Designing a minibinder against a DsrE family protein

The binder covers a surface formed by a helix and an edge strand of its target, a DsrE family protein from a Rhodanobacteraceae bacterium. In the 78-residue starting design, one strand pairs with that edge while two helices lie against the neighboring side chains.

Target sequence: MRRVAVLFSRGPWRGVDTAAGIDVALALLAFDFDLQVGFIGAGVELLVATDDGDERAQRLRMVAALSHHGASRLLASRDCLQARGLVPHAIVIEPVGRSDFAAWLTEAEHVISF

Starting binder: PPTLLELLSRIAHFLRQNGYLSSISVSDDGKNINFRISESAPPPDVDAFLAALRRAVNEEFFDFDVDDVVEFLRRRVR

This is the structural model for those sequences.
């Protein structure tokens, strides 16, 4: 099974970009890949809960759906979270250090970024 | 079963048809594929989007020549 990494680096402030990127990741889960998702830079802002009924809350639920639909790992850069003072709301997100995140990217056969 | 690059080409074609894709770039070694998404499209209904994407990927109905996108992606491997 081939490892495919989907990377989000350009956070929720670009609205449609994020929604489309999550939709692509969900579509790839319909196929036989070892899909893993990573959040770095402004992308870690996707992991922070906001008010109910807001577009951000919907995006967080869509991120959580990745794990439900079979994404084997959801990672976030610990350095990027700490730099922004953010604590991820979803419990399925694995914060990792810089060297572990770099190793994760190196191990992927392909990296698809948004 | 299609290759990952064929799937990505069909996905890119679908995104372009629906006004979401601004550009796509591939690193020199072909490993990194960056989708630049258009800011103007409204957020899609996820279930409707997935159903339409699944149909487009499986049914070979494309308005544009997807082979140009596939060839572009494959040439960036080497």
């Amino acid at each position: 099974m081939r490892r495919v990494a989907v990377l989000f680096s350009r956070g929720p402030w670009r609205g449609v970009d994020t929604a489309a990127g999550i939709d692509v990741a969900l579509a790839l889960l319909a196929f036989d890949f070892d899909l893993q998702v990573g959040f770095i830079g402004a992308g870690v802002e996707l992991l922070v809960a906001t008010d109910d009924g807001d577009e951000r809350a919907q995006r967080l639920r869509m991120v959580a759906a990745l794990s439900h639909h079979g994404a084997s790992r959801l990672l976030a850069s610990r350095d990027c979270l700490q730099a922004r003072g953010l604590v991820p709301h979803a419990i399925v997100i694995e914060p990792v250090g810089r060297s572990d995140f770099a190793a994760w990217l190196t191990e992927a056969e392909h990296v698809i970024s948004f | 079963p299609p290759t990952l690059l064929e799937l990505l080409s069909r996905i890119a074609h679908f995104l372009r048809q629906n006004g979401y894709l601004s550009s796509i770039s591939v690193s020199d070694d072909g490993k990194n594929i960056n989708f630049r998404i258009s800011e103007s499209a409204p957020p899609p209904d996820v279930d409707a989007f997935l159903a339409a994407l699944r149909r487009a990927v499986n049914e070979e109905f494309f308005d544009f020549d997807v082979d140009d996108v596939v060839e572009f992606l494959r040439r960036r491997v080497r």

All structures and effects described here come from computation, not from experiment. Residues belong to the binder unless marked as the target's.

1. The first candidate, I37→F, alters a strand residue that packs against target V16, D17, A20 and F114. Its computed effect is essentially neutral, and the starting design stays. The ring keeps all these contacts except target V16, so extra bulk appears to add little.

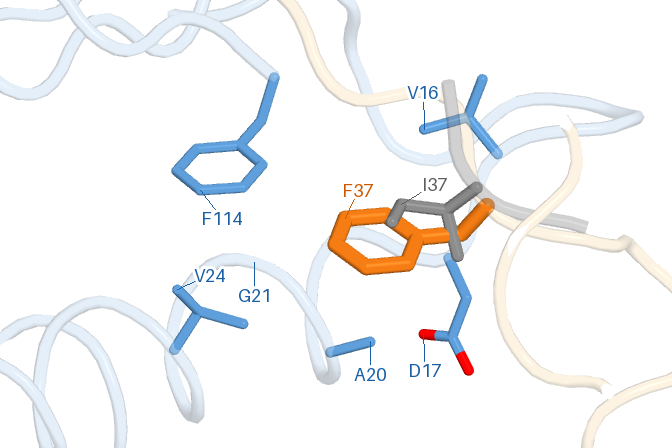
I37→F beside target V16, D17, A20 and F114, with the old side chain in gray, the new one in orange and target residues in blue. These views use one predicted model apiece and draw its polar contacts as dashes; the description keeps to bonds found in a majority of the models.

2. In F35→N/E39→D, the original phenylalanine packs on target I112 and F114 and makes backbone hydrogen bonds to target R10 and S113, while the glutamate forms a salt bridge with target R14. The pair is computed to be strongly unfavorable. No reliable complex is predicted, perhaps because asparagine covers the hydrophobic patch poorly or aspartate is too short for the bridge.

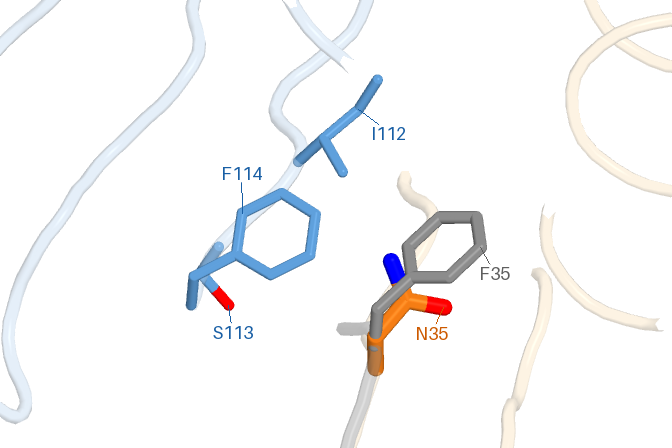
F35→N beside target I112, S113 and F114.

3. Next comes N34→D/I37→M/D47→R/N58→K. N34 hydrogen-bonds to target R10 and S113, I37 packs as before, and the other two have no stable contacts. This combination is computed to be favorable and becomes the best design so far. D34 forms a salt bridge with target R10, and M37 packs on target D17 and A20 with a backbone hydrogen bond to target R14. The charge pairing plausibly helps, although no substitution is tested alone.

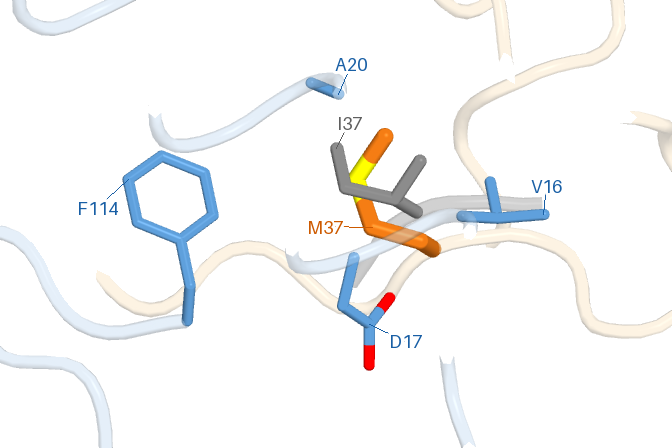
I37→M beside target V16, D17, A20 and F114.

4. P44→E replaces a proline in the second helix that makes no lasting contact with the target. The change is computed to be favorable and is kept. E44 makes no contact either, but P2 now packs on target F31 and L4 on target L28, while D34 trades its hydrogen bond to target S113 for packing. The benefit is presumably indirect.

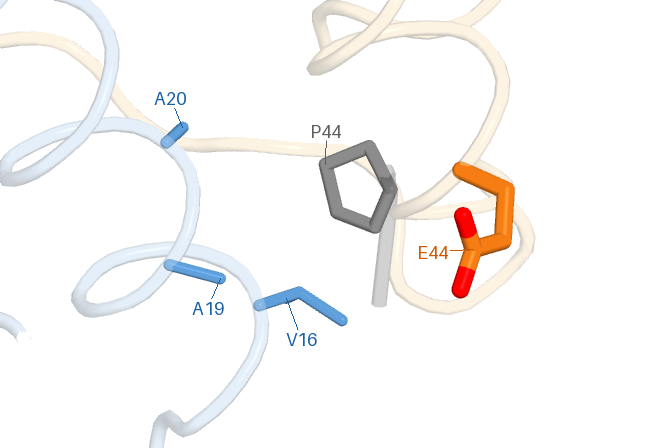
P44→E with target V16, A19 and A20.

5. Candidate K31→N/F35→Y/R36→K/L50→A alters F35 and three other interface residues. K31 hydrogen-bonds to the backbone of target L105, T106, A108 and V111, R36 lies near the like-charged target R14, and L50 packs on target D23, V24 and A27. The computed result is very unfavorable, with no dependable binding mode. Losing the lysine's reach, adding a hydroxyl to a hydrophobic patch or shrinking the leucine could each contribute.

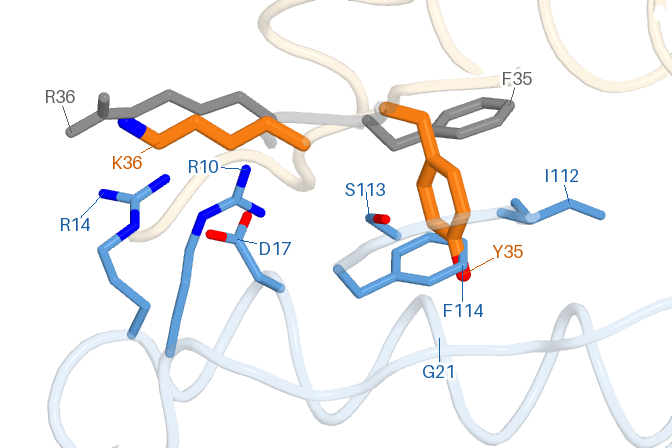
F35→Y and R36→K, laid onto the earlier design's pose, with target R10, R14 and I112 to F114.

6. L50→Q changes only the leucine resting on target D23, V24 and A27. It is computed to be unfavorable. Glutamine hydrogen-bonds to target D23 but leaves the two nonpolar residues, and a salt bridge that R47 had come to form with target D23 disappears. One new hydrogen bond seems a poor exchange for these contacts.

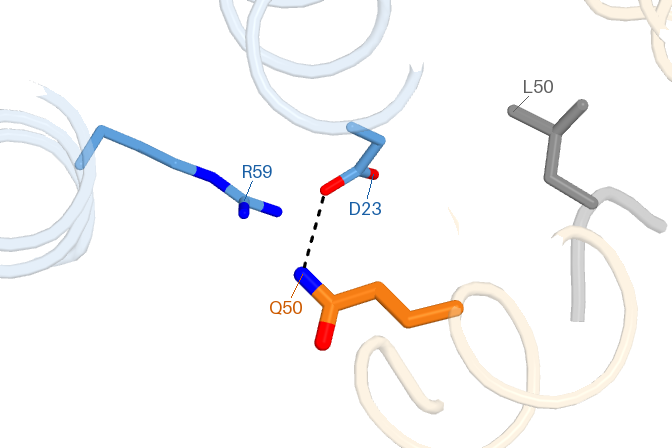
L50→Q with target D23 and R59, the old binder laid onto the new pose.

7. F35→T/L50→E/R54→Q/F64→L changes the packing residues F35 and L50, along with R54, which lies across target L26, A27 and A30, and F64, which has no regular contact. Together they are computed to be highly unfavorable, and the binder cannot be placed with confidence. Likely liabilities include the lost aromatic ring at 35 and a negative charge near target D23.

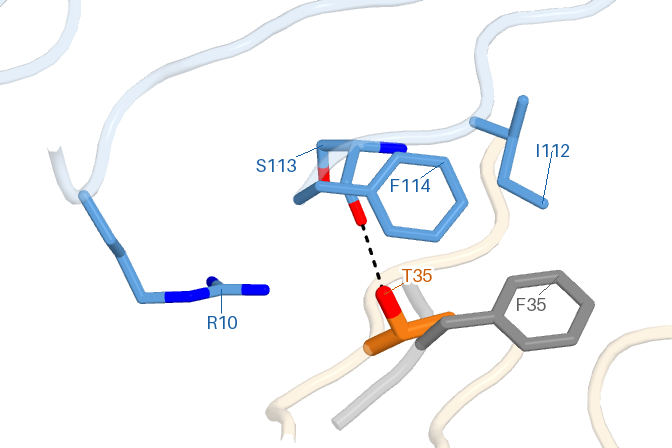
F35→T with target R10, I112, S113 and F114.

8. L8→Y/R54→K replaces a leucine packed on target I112 and the arginine on target L26, A27 and A30. Computation finds this markedly unfavorable, yielding no credible complex. Tyrosine may crowd the strand edge, or lysine may cover the helix less well, but the two effects cannot be separated.

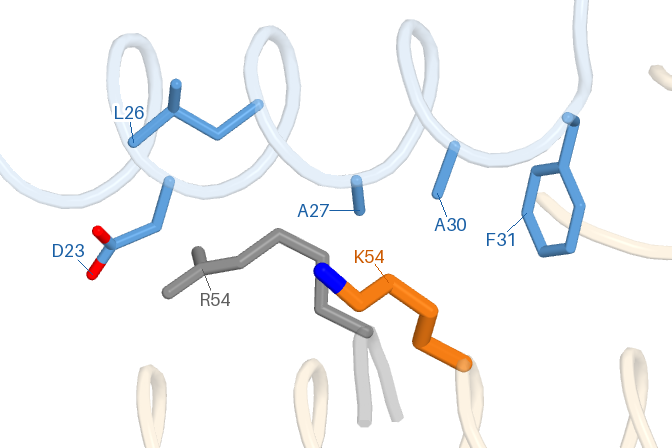
R54→K beside target D23, L26, A27, A30 and F31.

9. In R36→M/V57→A, the arginine sits near target R14 and the valine packs on target A30 and F31. The pair is computed to be favorable and is carried forward. M36 packs on target R10, A57 keeps both of the valine's partners, and D34 regains its hydrogen bond to target S113. Relief of repulsion between positive charges is a likely explanation.

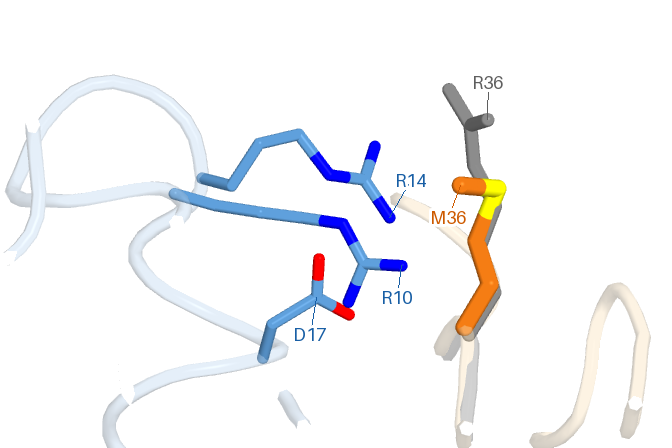
R36→M with target R10, R14 and D17.

10. K31→D/R47→L/R54→K/A57→R alters the lysine bonded to the target backbone, the arginine bridging to target D23, and two residues packed around target A30. The outcome is computed to be strongly unfavorable, and no trustworthy arrangement emerges. Aspartate cannot donate the lysine's side-chain hydrogen bonds and leucine cannot form a salt bridge, so several losses probably add up.

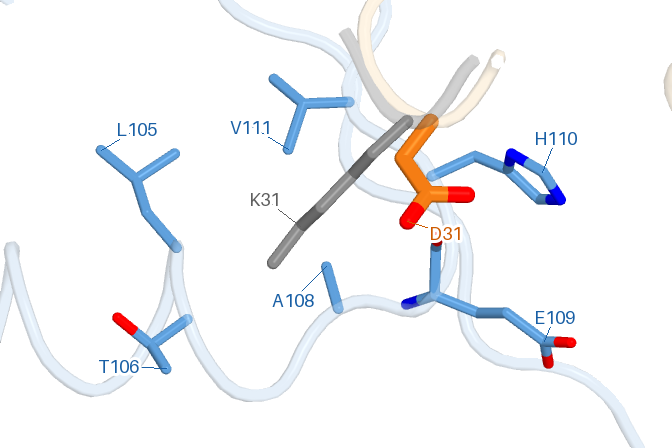
K31→D beside target L105, T106 and A108 to V111.

11. Candidate L4→M/L50→I exchanges two leucines, one nestled among target V4, L28, F33, H110 and I112, the other on target D23, V24 and A27. It is computed to be unfavorable. M4 loses target L28 and I112, and I50 loses target V24, suggesting that shape matters even among hydrophobic residues.

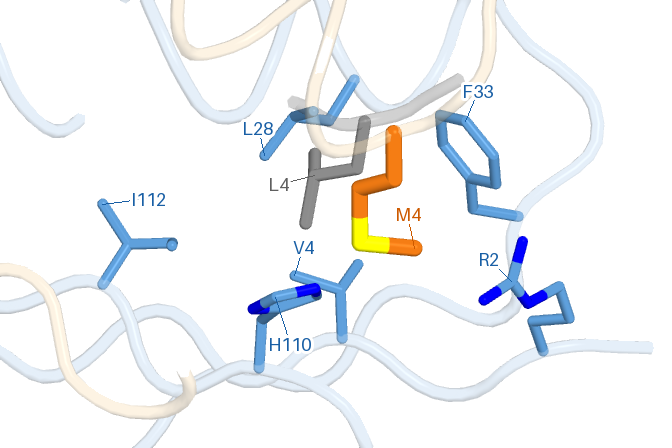
L4→M among target R2, V4, L28, F33, H110 and I112.

12. M36→L/S38→A/L50→I/A52→L again changes L50, together with M36 on target R10, S38 grazing target V16, and A52, which has no steady partner. Computed to be favorable, it becomes the best design so far. The substituted positions keep their contacts, with I50 now reaching target V24 too. P2 gains a backbone hydrogen bond to target R2, and P43 packs on target A19. The binder may sit more snugly, though no one substitution can be credited.

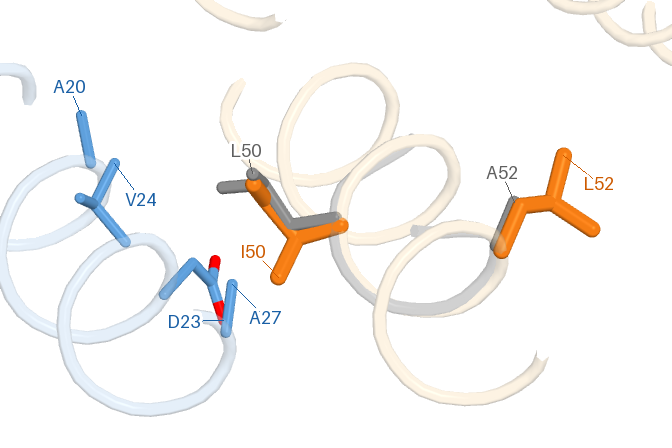
L50→I and A52→L with target A20, D23, V24 and A27.

13. I33→V shortens a strand residue whose backbone pairs with target V111 and S113. The computed effect is unfavorable. The pairing survives, but the distant bond from P2 to target R2 is lost. Local contacts do not explain this, and the missing methyl group may matter to the binder's own packing.

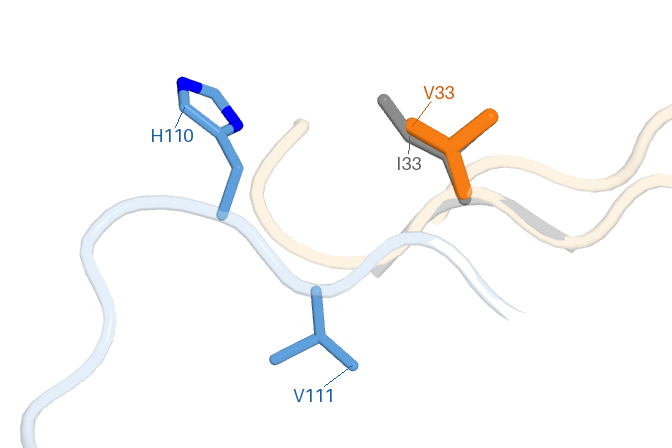
I33→V beside target H110 and V111.

14. F61→Q changes a loop residue with no persistent target contact. It is computed to be about neutral and is not adopted. Glutamine makes no contact either, consistent with a position outside the interface.

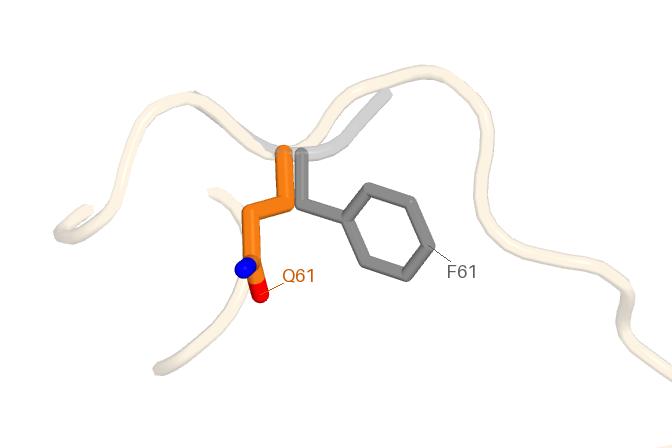
F61→Q, with no target residue close enough to draw.

15. G30→D/I33→M/F35→M/L36→I spans the pairing strand and the loop before it. G30 makes a backbone hydrogen bond to target H110, I33 and F35 pair with the target's edge strand, and L36 packs on target R10. The set is computed to be very unfavorable, leaving the binder's placement uncertain. Losing the glycine's flexibility or the phenylalanine's ring may disrupt the pairing.

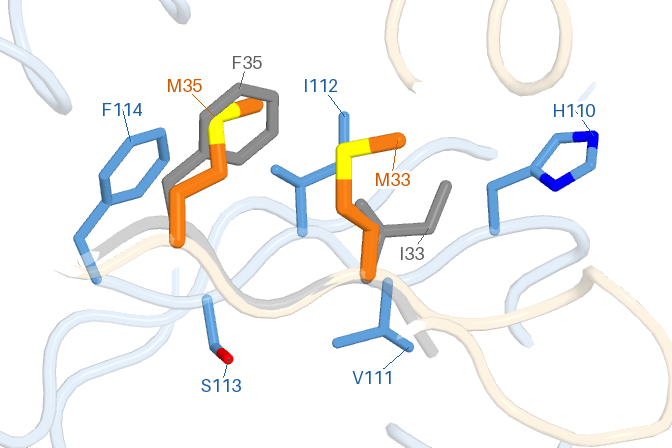
F35→M and I33→M along target H110 to F114.

16. In K31→I/F35→Y/A38→Y/P43→R, the original residues bond to the target backbone, cover target I112 and F114, brush target V16 and pack on target A19, respectively. The computed effect is severely unfavorable, without a convincing complex. Isoleucine has no amino group to offer the target's backbone carbonyls, and the three larger side chains may not fit.

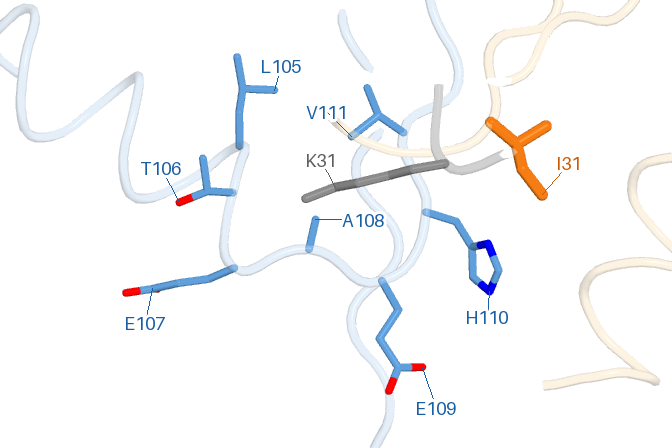
K31→I beside target L105 to V111.

17. Q17→E/I33→V combines the shorter strand residue, at the position pairing with target V111 and S113, with a change to a first-helix glutamine that has no stable contact. This is computed to be strongly unfavorable. The pairing holds and E17 finds no partner, but P2, P43 and F62 lose contacts with target R2, A19 and F31, respectively. Since I33→V alone costs less, Q17→E probably adds a penalty, for reasons the contacts leave unclear.

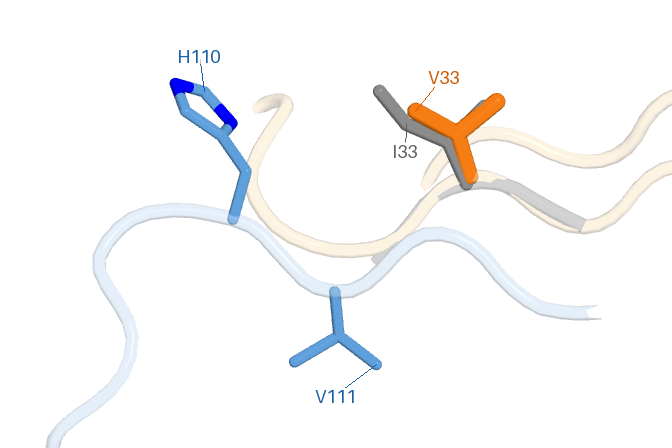
I33→V with target H110 and V111.

18. L4→D/I11→F/I33→H/L36→R replaces the leucine in the cluster around target V4 and F33, an isoleucine on target V24, the strand-pairing I33 and the leucine on target R10. The candidate is computed to be highly unfavorable and has no well-defined binding mode. Plausible causes include burying a charge at 4 and returning a positive charge to 36.

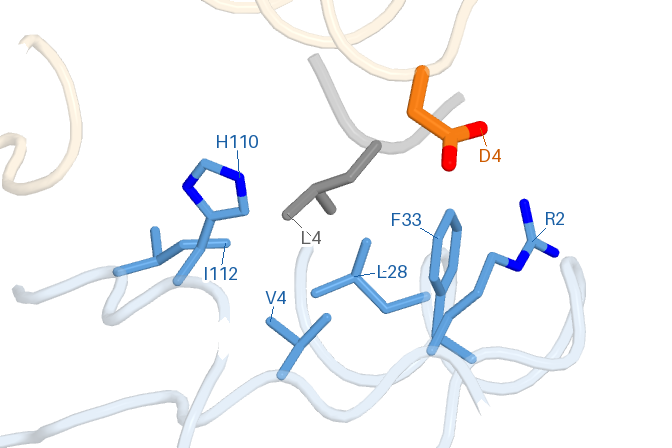
L4→D, laid onto the earlier design's pose, among target R2, V4, L28, F33, H110 and I112.

19. Y20→L changes a loop tyrosine that touched target V16 in the starting design but no longer does so steadily. It is computed to be strongly unfavorable. Leucine has no contact either. Although K58 gains target F31, P2 loses target R2, I11 loses target V24 and I50 loses target A27. These scattered changes suggest that the tyrosine supports the binder's own shape.

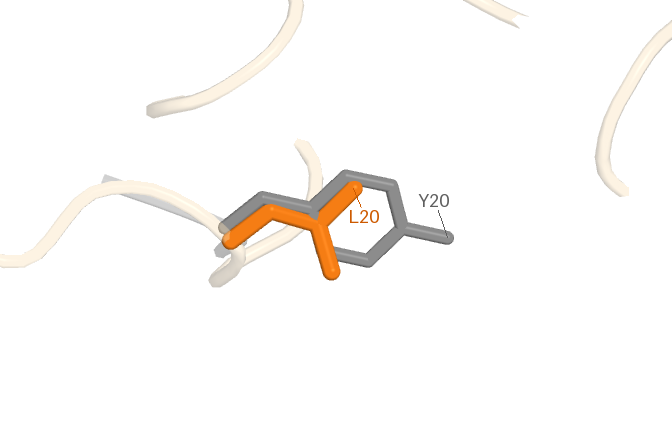
Y20→L, with no target residue near enough to show.

The best design overall is candidate 12, which carries N34→D/R36→L/I37→M/S38→A/P44→E/D47→R/L50→I/A52→L/V57→A/N58→K. It is computed to be far more favorable than the start, and its interface is predicted with confidence.

Final binder: PPTLLELLSRIAHFLRQNGYLSSISVSDDGKNIDFLMAESAPPEDVRAFIALLRRAAKEEFFDFDVDDVVEFLRRRVR

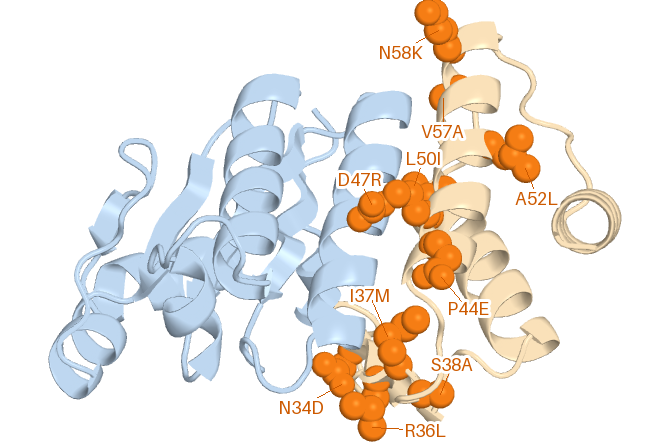
The final complex, with the target in pale blue, the binder in pale orange and the side chains that differ from the start as orange spheres.

The predictions favor a binder that pairs its backbone with target V111 and S113, keeping isoleucine at 33, phenylalanine at 35 over target I112 and F114, and lysine at 31 to reach the backbone of target L105, T106 and A108. Around this strand they favor nonpolar packing: leucines at 4 and 8 near target I112, isoleucine at 11 and leucine or isoleucine at 50 on target V24, and methionine at 37 on target A20. R54 and A57 cover the target helix near its A30. The favored charges complement the target, with D34 and E39 facing target R10 and R14, R47 facing target D23, and an uncharged residue at 36.

The predictions argue against a polar residue at 50, valine at 33 and leucine in place of Y20, even though that tyrosine makes no steady contact. Every candidate that replaces K31 or F35 also fares badly, though always alongside other substitutions, so both are prudent to keep while their individual contributions remain uncertain.